# Fitting a nanobody to a plasmid maintenance system killer protein

The nanobody covers a mostly helical surface of a bacterial plasmid maintenance system killer protein. One side of this patch is crowded with glutamates, lysines and arginines, while the other offers alanine, isoleucine, methionine and leucine.

Target sequence: MTNFSVTLYVIRKGEEQELDKKYRDKRTEAFANGEFVSNFQGFSRQAEKRLEILEAATSKEILMMLPSNHFEALGGDRKSQYSIRINKQWRICFEWPDEEPKPFNIEITDYH

Starting nanobody: EVQLVESGGGVVQPGGSLRLSCAASGFTYRIPLMYWYRQAAGIERELIASIGLRGRTRYVDSVKGRFTISRDNSENTMYLQMNSLRAEDTGLYYCAADVLYVSGSSFLLLLYWGQGTLVTVSS

A model of the two together, with the target as the first chain:
């Protein structure tokens, strides 16, 4: 029954191409891949910890329930985004469409 | 209760190898980060390596290139492959983990420790 497998794969391939936008920028992607990012060196352990928490969550509701995240829905230029805090100055911003199992466009940024 | 159980310590000659294991149990959700620490006699416990749930690793310079941390999420077990061991690697090796817990209507992130496994590099 080879036709069933091919049809399912094609549909899933379209959805898998959206996963190519997991990280919004090159420095966040490099950091997430374990590379040194000089902009983050002063808080790299805190950033790693918060990124691992984000990526361990199975829904945005779970992120809301961990008080240390300081979860926010963002406005203005970042409407449709959410954030969790690394420290008082730096955040991880991301998009999480309803019913999606993972966040997208993840960005470590100086957000005040 | 969350438990971390280390094993694999022992006596080895300089230049030798050992593989440590840390089995995690009793958690209810996920363990985003796991760590290896070591403590030589009379010295503060030091972080030597960490690994994230997706396999992202970090090492301190003194072990980089000689030690490899890994984790098997299906068995909830972390490993430390230690090669090219030196006398200064002698010490008590601890597993630690940041564990996400459900507590009522919220989640908690708590740090747990194992009891340690002894590594002796005899010169």
């Amino acid at each position: 029954m080879t036709n069933f497998s091919v049809t399912l794969y094609v549909i899933r391939k379209g959805e898998e191409q959206e996963l190519d936008k997991k990280y919004r920028d090159k420095r966040t992607e490099a950091f997430a891949n374990g590379e040194f990012v000089s902009n983050f060196q002063g808080f790299s352990r805190q950033a790693e910890k918060r990124l691992e928490i984000l990526e361990a969550a199975t829904s945005k509701e779970i992120l809301m329930m961990l008080p240390s995240n300081h979860f926010e829905a963002l406005g203005g230029d970042r409407k449709s985004q959410y954030s969790i805090r690394i420290n008082k100055q730096w955040r991880i911003c991301f998009e999480w469409p309803d019913e999606e199992p993972k966040p997208f466009n993840i960005e470590i940024t100086d957000y005040h | 209760e969350v438990q971390l159980v280390e094993s694999g310590g022992g006596v080895v000659q300089p230049g030798g190898s050992l593989r440590l294991s840390c089995a995690a149990s009793g958690f209810t959700y996920r363990i985003p980060l796991m760590y290896w620490y070591r403590q030589a006699a009379g010295i503060e416990r030091e972080l030597i390596a960490s690994i994230g749930l997706r396999g992202r690793t970090r090492y301190v310079d003194s072990v980089k290139g000689r030690f490899t941390i890994s984790r098997d999420n299906s068995e909830n077990t972390m490993y430390l492959q230690m090669n090219s061991l030196r006398a200064e690697d002698t010490g008590l090796y601890y597993c630690a983990a940041d564990v996400l817990y459900v507590s009522g209507s919220s989640f908690l992130l708590l740090l747990y420790w194992g009891q340690g496994t002894l590594v002796t590099v005899s010169s």

All structures and binding outcomes here are computed predictions, and none comes from an assay. Numbering runs sequentially along each chain and follows no antibody scheme.

Initially, CDR2 faces the target's glutamates, CDR1 lies across the helix carrying target Glu52 and Ala56, and CDR3 reaches target Met65 and Leu66. Each step edits the parent sequence, meaning the best design so far.

## 1. R54I

With R54I in CDR2, predicted affinity is higher. Binder Arg54 forms a salt bridge with target Glu55 but also sits near the positive target Lys22, whereas isoleucine only grazes both. Relieving that repulsion may be worth more than the bridge. Binder Pro32 also gains contact with target Ala56, and the edit is kept.

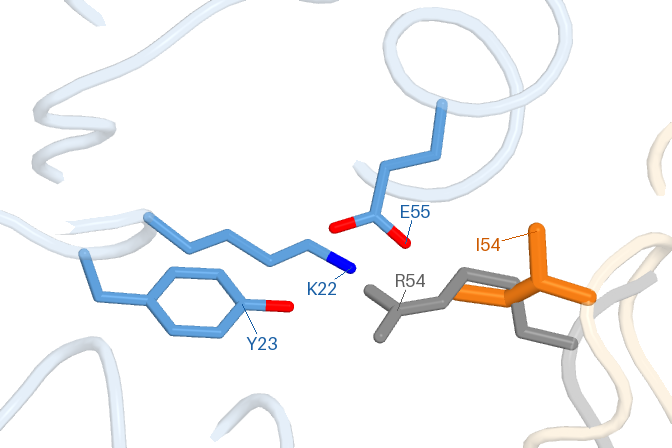
R54I beside target Lys22, Tyr23 and Glu55, with the old side chain gray, the new one orange and target residues blue. Here and below, any dashes link polar atoms that lie close in one sampled model; only those that persist from model to model count as bonds in the text.

## 2. L33W and S105D

Pairing L33W in CDR1 with S105D in CDR3 is strongly disfavored by the calculation. Binder Leu33 rests against target Lys49 and Glu52, while binder Ser105 hardly reaches target Met65. The variant has no reliable pose and is dropped. Tryptophan may be too large against the helix, though the aspartate could also contribute.

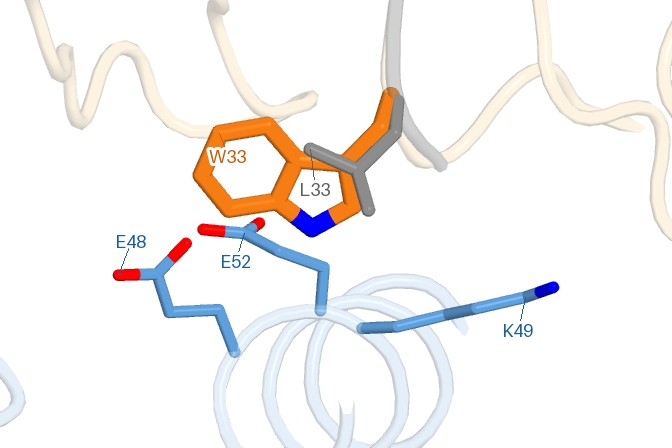
L33W overlaid on the parent's pose, near target Glu48, Lys49 and Glu52.

## 3. P32S and G52E

P32S in CDR1 and G52E in CDR2 make the modelled interaction much weaker, and neither is kept. Binder Pro32 lies against target Glu52, Ile53 and Ala56, and binder Gly52 skims that same glutamate. With no trustworthy pose to inspect, lost proline packing and repulsion between acids are both plausible causes.

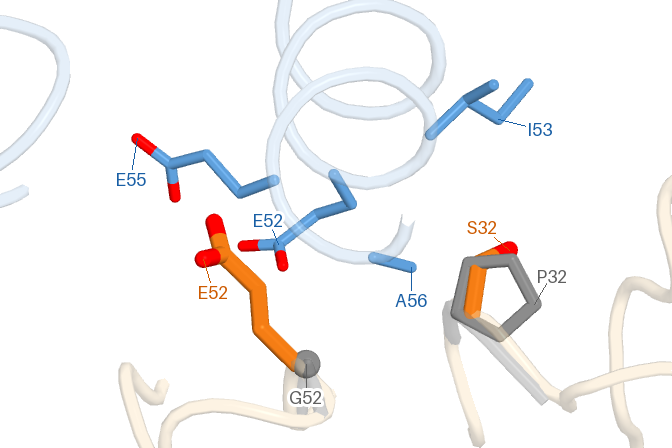
P32S and G52E overlaid on the parent's pose, with target Glu52, Ile53, Glu55 and Ala56.

## 4. G52N

G52N alone is predicted to bind far worse and is discarded. Even a neutral replacement for the glycine beside target Glu52 leaves the binder without a dependable placement. This suggests that the position lacks room for such a side chain, or needs glycine's backbone freedom.

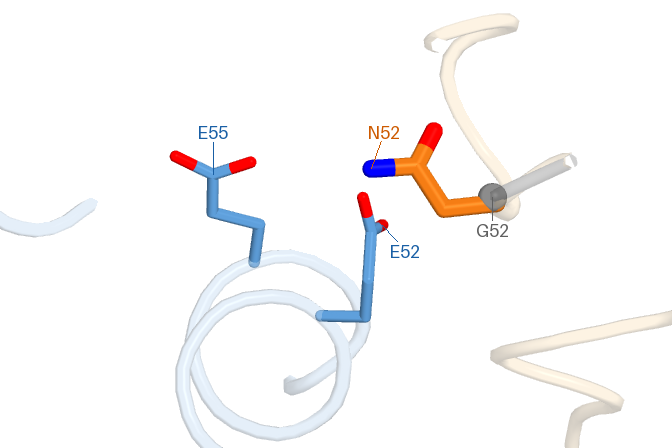
G52N overlaid on the parent's pose, beside target Glu52 and Glu55.

## 5. R30K, I54L and S105T

R30K, I54L and S105T, one in each CDR, together lower predicted affinity. Binder Arg30 hydrogen-bonds to the backbone of target Ala56, whereas lysine simply leans on that residue. Binder Leu54 meets target Glu55, and binder Thr105 stays at the fringe of target Met65. The lost bond may matter, but no edit is isolated. The parent sequence stands.

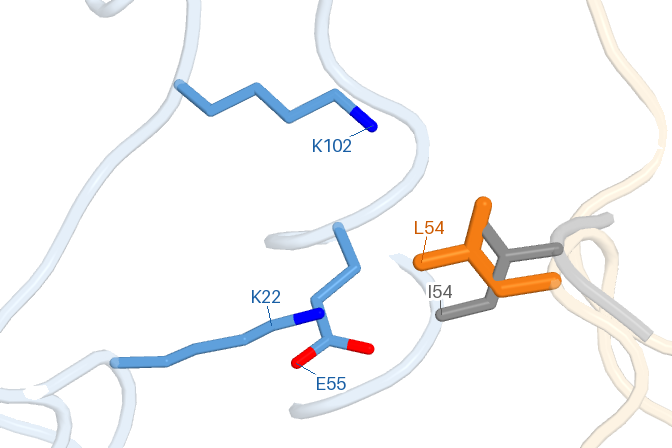
I54L with target Lys22, Glu55 and Lys102.

## 6. L33F, R56L and L100R

Under L33F, R56L and L100R, again spanning the CDRs, predicted affinity is far lower. Binder Arg56 bridges to target Glu52 and Glu55 and hydrogen-bonds to target Tyr23 and the Ala32 backbone, none of which a leucine side chain can do. The other edits add bulk near target Lys49 and charge near target Leu66. No credible pose emerges to separate these possible costs, and all three edits are dropped.

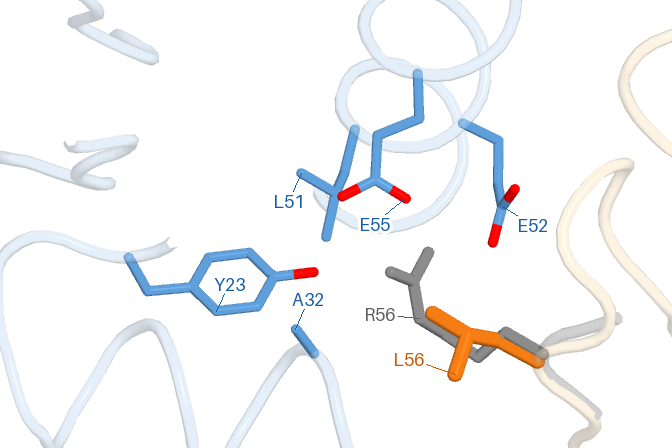
R56L overlaid on the parent's pose, among target Tyr23, Ala32, Leu51, Glu52 and Glu55.

## 7. Y29S

Y29S in CDR1 greatly weakens the modelled interaction. Binder Tyr29 hydrogen-bonds to the side chain and backbone of target Thr58 and lies against target Ile62. Serine retains a hydroxyl but lacks the ring's reach and nonpolar surface, which may be why the pose becomes uncertain. The parent sequence is unchanged.

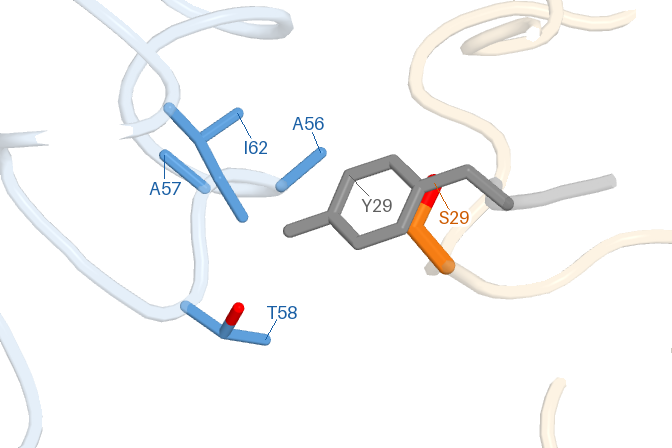
Y29S near target Ala56, Ala57, Thr58 and Ile62.

## 8. Y29G and L100V

The variant carrying Y29G and L100V is predicted to bind much worse and is set aside. Glycine removes the side chain that meets target Thr58 and Ile62, while valine shortens a CDR3 leucine that only brushes target Leu66. The pose is unresolved, but step 7 makes the missing ring the likelier cause.

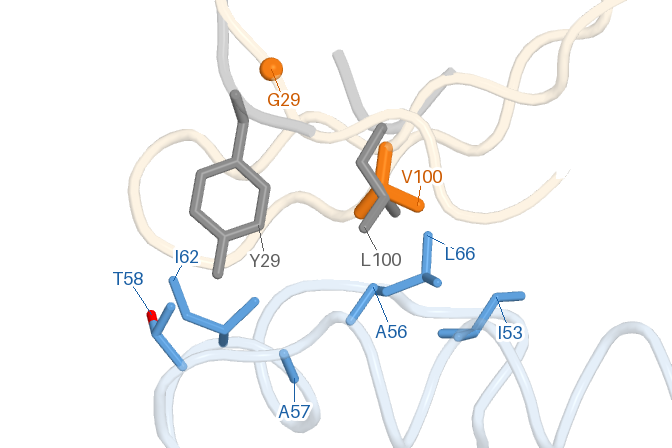
Y29G and L100V overlaid on the parent's pose, with target Thr58, Ile62 and Leu66.

## 9. F107L

F107L in CDR3 is favored by the calculation and enters the parent sequence. Binder Phe107 contacts target Ile62 and Met65. Leucine instead contacts target Met65 and Leu66, preserving the backbone-to-backbone hydrogen bond with that methionine. The smaller, branched side chain may fit this nonpolar patch more comfortably, although binder Pro32 loses its contact with target Ala56.

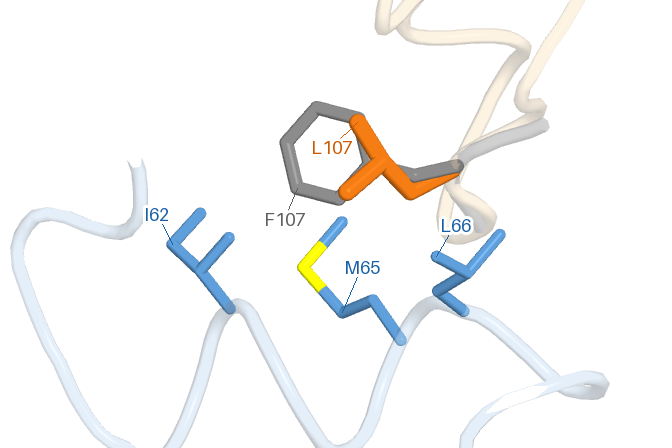
F107L against target Ile62, Met65 and Leu66.

## 10. P32R

With P32R in CDR1, predicted affinity falls sharply, so the proline stays. Its compact ring sits on target Glu52 and Ile53, and the arginine variant finds no convincing placement. A long, charged side chain probably fits poorly here, and removing proline may also loosen the loop.

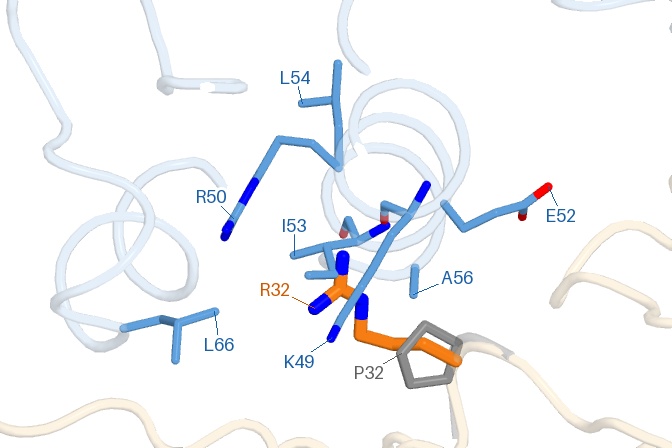
P32R overlaid on the parent's pose, near target Lys49, Glu52, Ile53 and Ala56.

## 11. P32S, I54Y and R56A

Combining P32S, I54Y and R56A makes the modelled interaction far weaker. The binder gives up the proline on target Ile53, enlarges the residue beside target Glu55, and loses the arginine linking target Glu52 and Glu55. Any of these could explain why no reliable pose results, and none is carried forward.

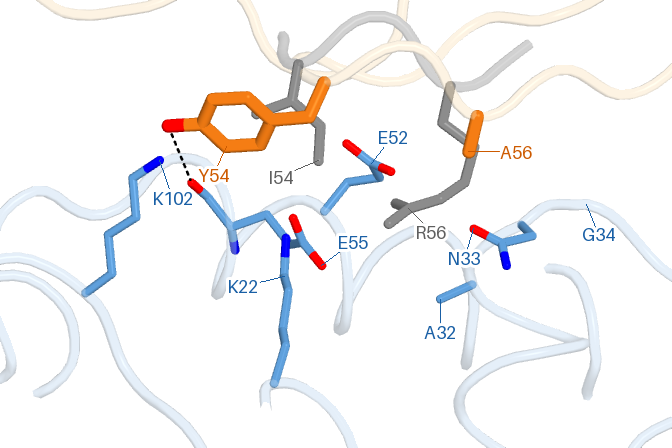
R56A and I54Y with target Lys22, Ala32, Glu52 and Glu55.

## 12. R30M and L108T

R30M in CDR1 and L108T in CDR3 leave predicted affinity about the same, and the parent sequence is retained. Methionine loses the hydrogen bond to target Ala56, and binder position 108 remains marginal to target Leu66. Binder Tyr29 loses its bonds to target Thr58, and binder Pro32 its contact with target Glu52, while binder Leu100 settles onto target Leu66. Those hydrogen bonds seem dispensable, or at least replaceable.

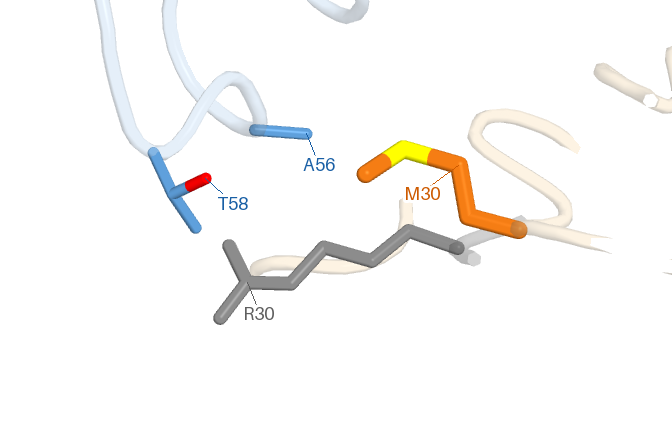
R30M beside target Ala56 and Thr58.

## 13. S106L

S106L in CDR3 is neither clearly favored nor disfavored by the calculation, and is not adopted. Serine scarcely reaches target Met65, and leucine only skirts target Met65 and Pro67. Extra nonpolar surface presumably earns little where it cannot be buried.

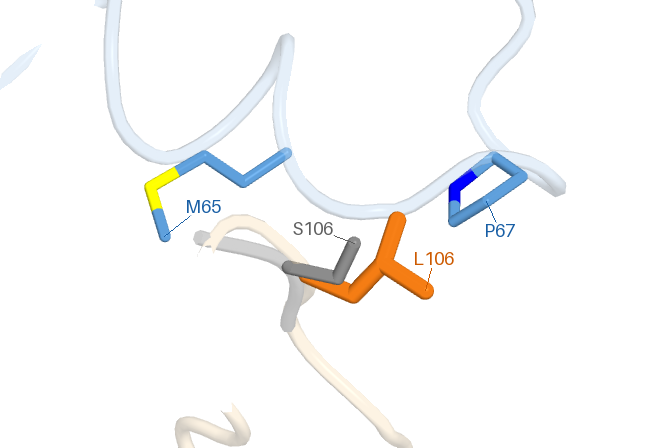
S106L near target Met65 and Pro67.

## 14. R30T and L109V

With R30T in CDR1 and L109V in CDR3, the nanobody is predicted to bind worse. Threonine forfeits the hydrogen bond to target Ala56, while valine keeps target Ile53 but trades target Lys49 for Leu66. Binder Asp98 and Leu107 gain packing against target Lys49 and Ile62, respectively. These mixed changes do not clearly explain the decline, and both edits are dropped.

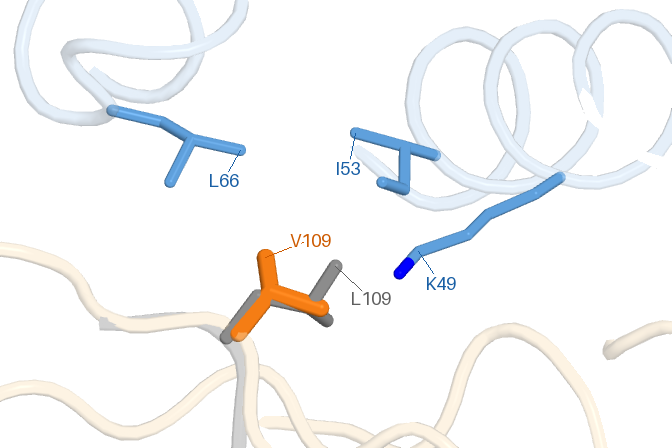
L109V with target Lys49, Ile53 and Leu66.

## 15. L33K, R58K and L107Q

L33K, R58K and L107Q together are heavily disfavored by the calculation and are discarded. The first puts a positive charge near target Lys49. The second shortens a CDR2 arginine that bonds to both target Glu48 and the Phe31 backbone, and the third brings a polar amide to target Met65 and Leu66. Each is a plausible liability, but the pose is too uncertain to say more.

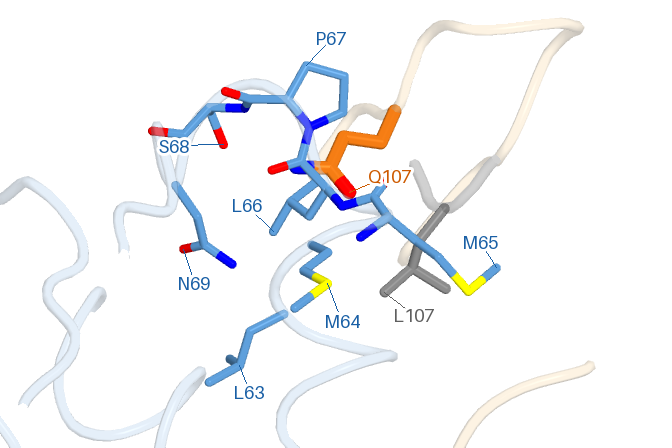
L107Q overlaid on the parent's pose, beside target Met65, Leu66 and Pro67.

## 16. Y29F and R30M

Y29F and R30M, neighbors in CDR1, make the modelled interaction stronger and both join the parent sequence. Phenylalanine gives up the hydrogen bonds to target Thr58 but keeps a ring on target Ile62. Methionine replaces the hydrogen bond to target Ala56 with packing, and binder Leu100 gains contact with target Leu66. Nonpolar contact appears to suit this region, though neither edit can be credited alone.

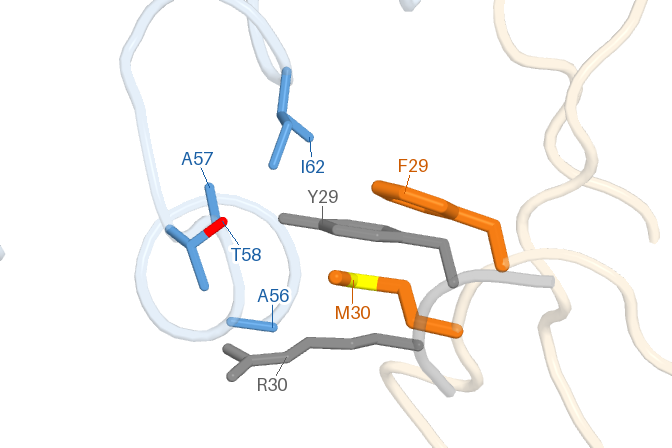
Y29F and R30M with target Ala56, Ala57, Thr58 and Ile62.

## 17. L33V

After L33V in CDR1, predicted affinity is essentially unchanged, so the parent sequence stands. Valine keeps leucine's contacts with target Lys49 and Glu52 and adds target Glu48. Binder Tyr35 and Asp98 engage target Arg45, and binder Arg58 reaches target Gly34, but binder Leu53 leaves target Ala56. The added contacts bring no evident net benefit.

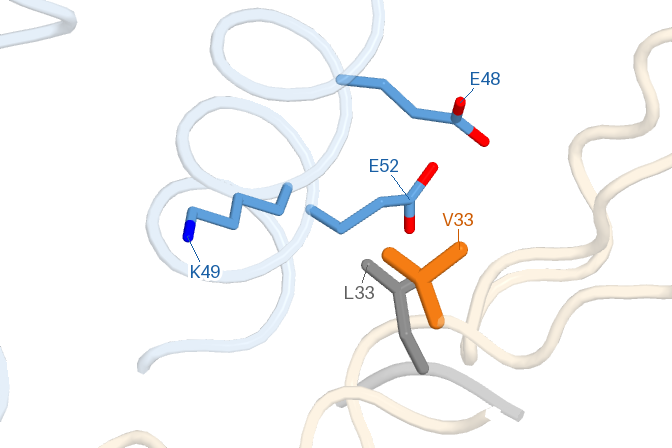
L33V against target Glu48, Lys49 and Glu52.

## 18. L33V, L53I and I54T

When L33V comes with L53I and I54T in CDR2, predicted affinity is higher, and all three are kept. Valine again adds target Glu48. Binder positions 53 and 54 give up packing against target Ala56 and Glu55, respectively, and both hydrogen-bond through their backbones to target Glu52. The threonine hydroxyl bonds to that glutamate too. Since L33V alone changes little, the gain probably depends on this CDR2 arrangement, possibly helped by the valine.

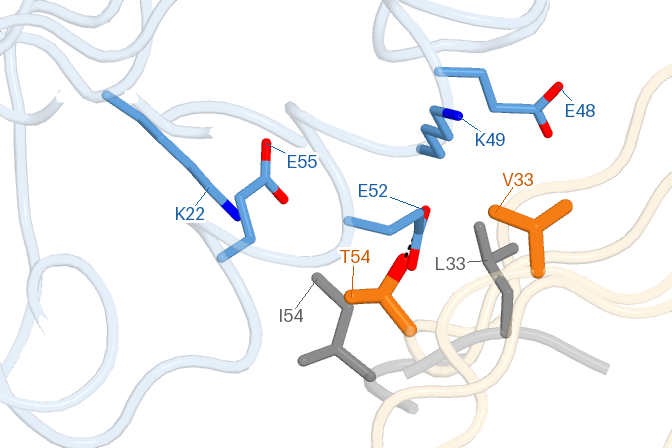
L33V and I54T with target Glu48, Lys49, Glu52 and Glu55.

## What this target wants from a binder

The best design comes from step 18 and is predicted to bind far better than the start, from which it differs by Y29F, R30M, L33V, L53I, R54T and F107L.

Final nanobody: EVQLVESGGGVVQPGGSLRLSCAASGFTFMIPVMYWYRQAAGIERELIASIGITGRTRYVDSVKGRFTISRDNSENTMYLQMNSLRAEDTGLYYCAADVLYVSGSSLLLLLYWGQGTLVTVSS

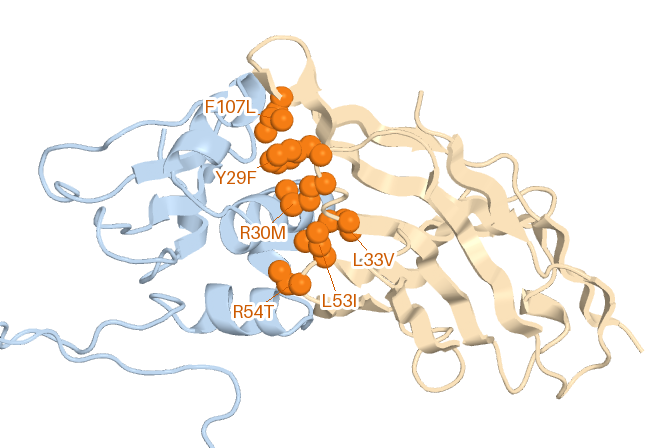
The final complex, with the target pale blue, the binder pale orange and side chains that differ from the start as orange spheres.

On the charged side, the predictions favor well-placed arginines and hydrogen-bond donors. Binder Arg56 pairs with target Glu52 and Glu55, and binder Arg58 with target Glu48. Binder position 54, near target Lys22, appears better left uncharged, with threonine and the adjoining backbone holding target Glu52.

On the nonpolar side, they favor an aromatic ring at binder position 29 against target Ile62, accompanied by binder Met30 on target Ala56. Binder Leu100, Leu107 and Leu109 together cover target Ile53, Met65 and Leu66. Between the two sides, compact binder residues fare best: Pro32, Gly52, and valine or leucine at 33.

The calculations argue most directly against a small residue at binder position 29, arginine at 32 and asparagine at 52. Bulk or charge at 33 and removal of binder Arg56 also look unfavorable, although that evidence comes only from combined edits.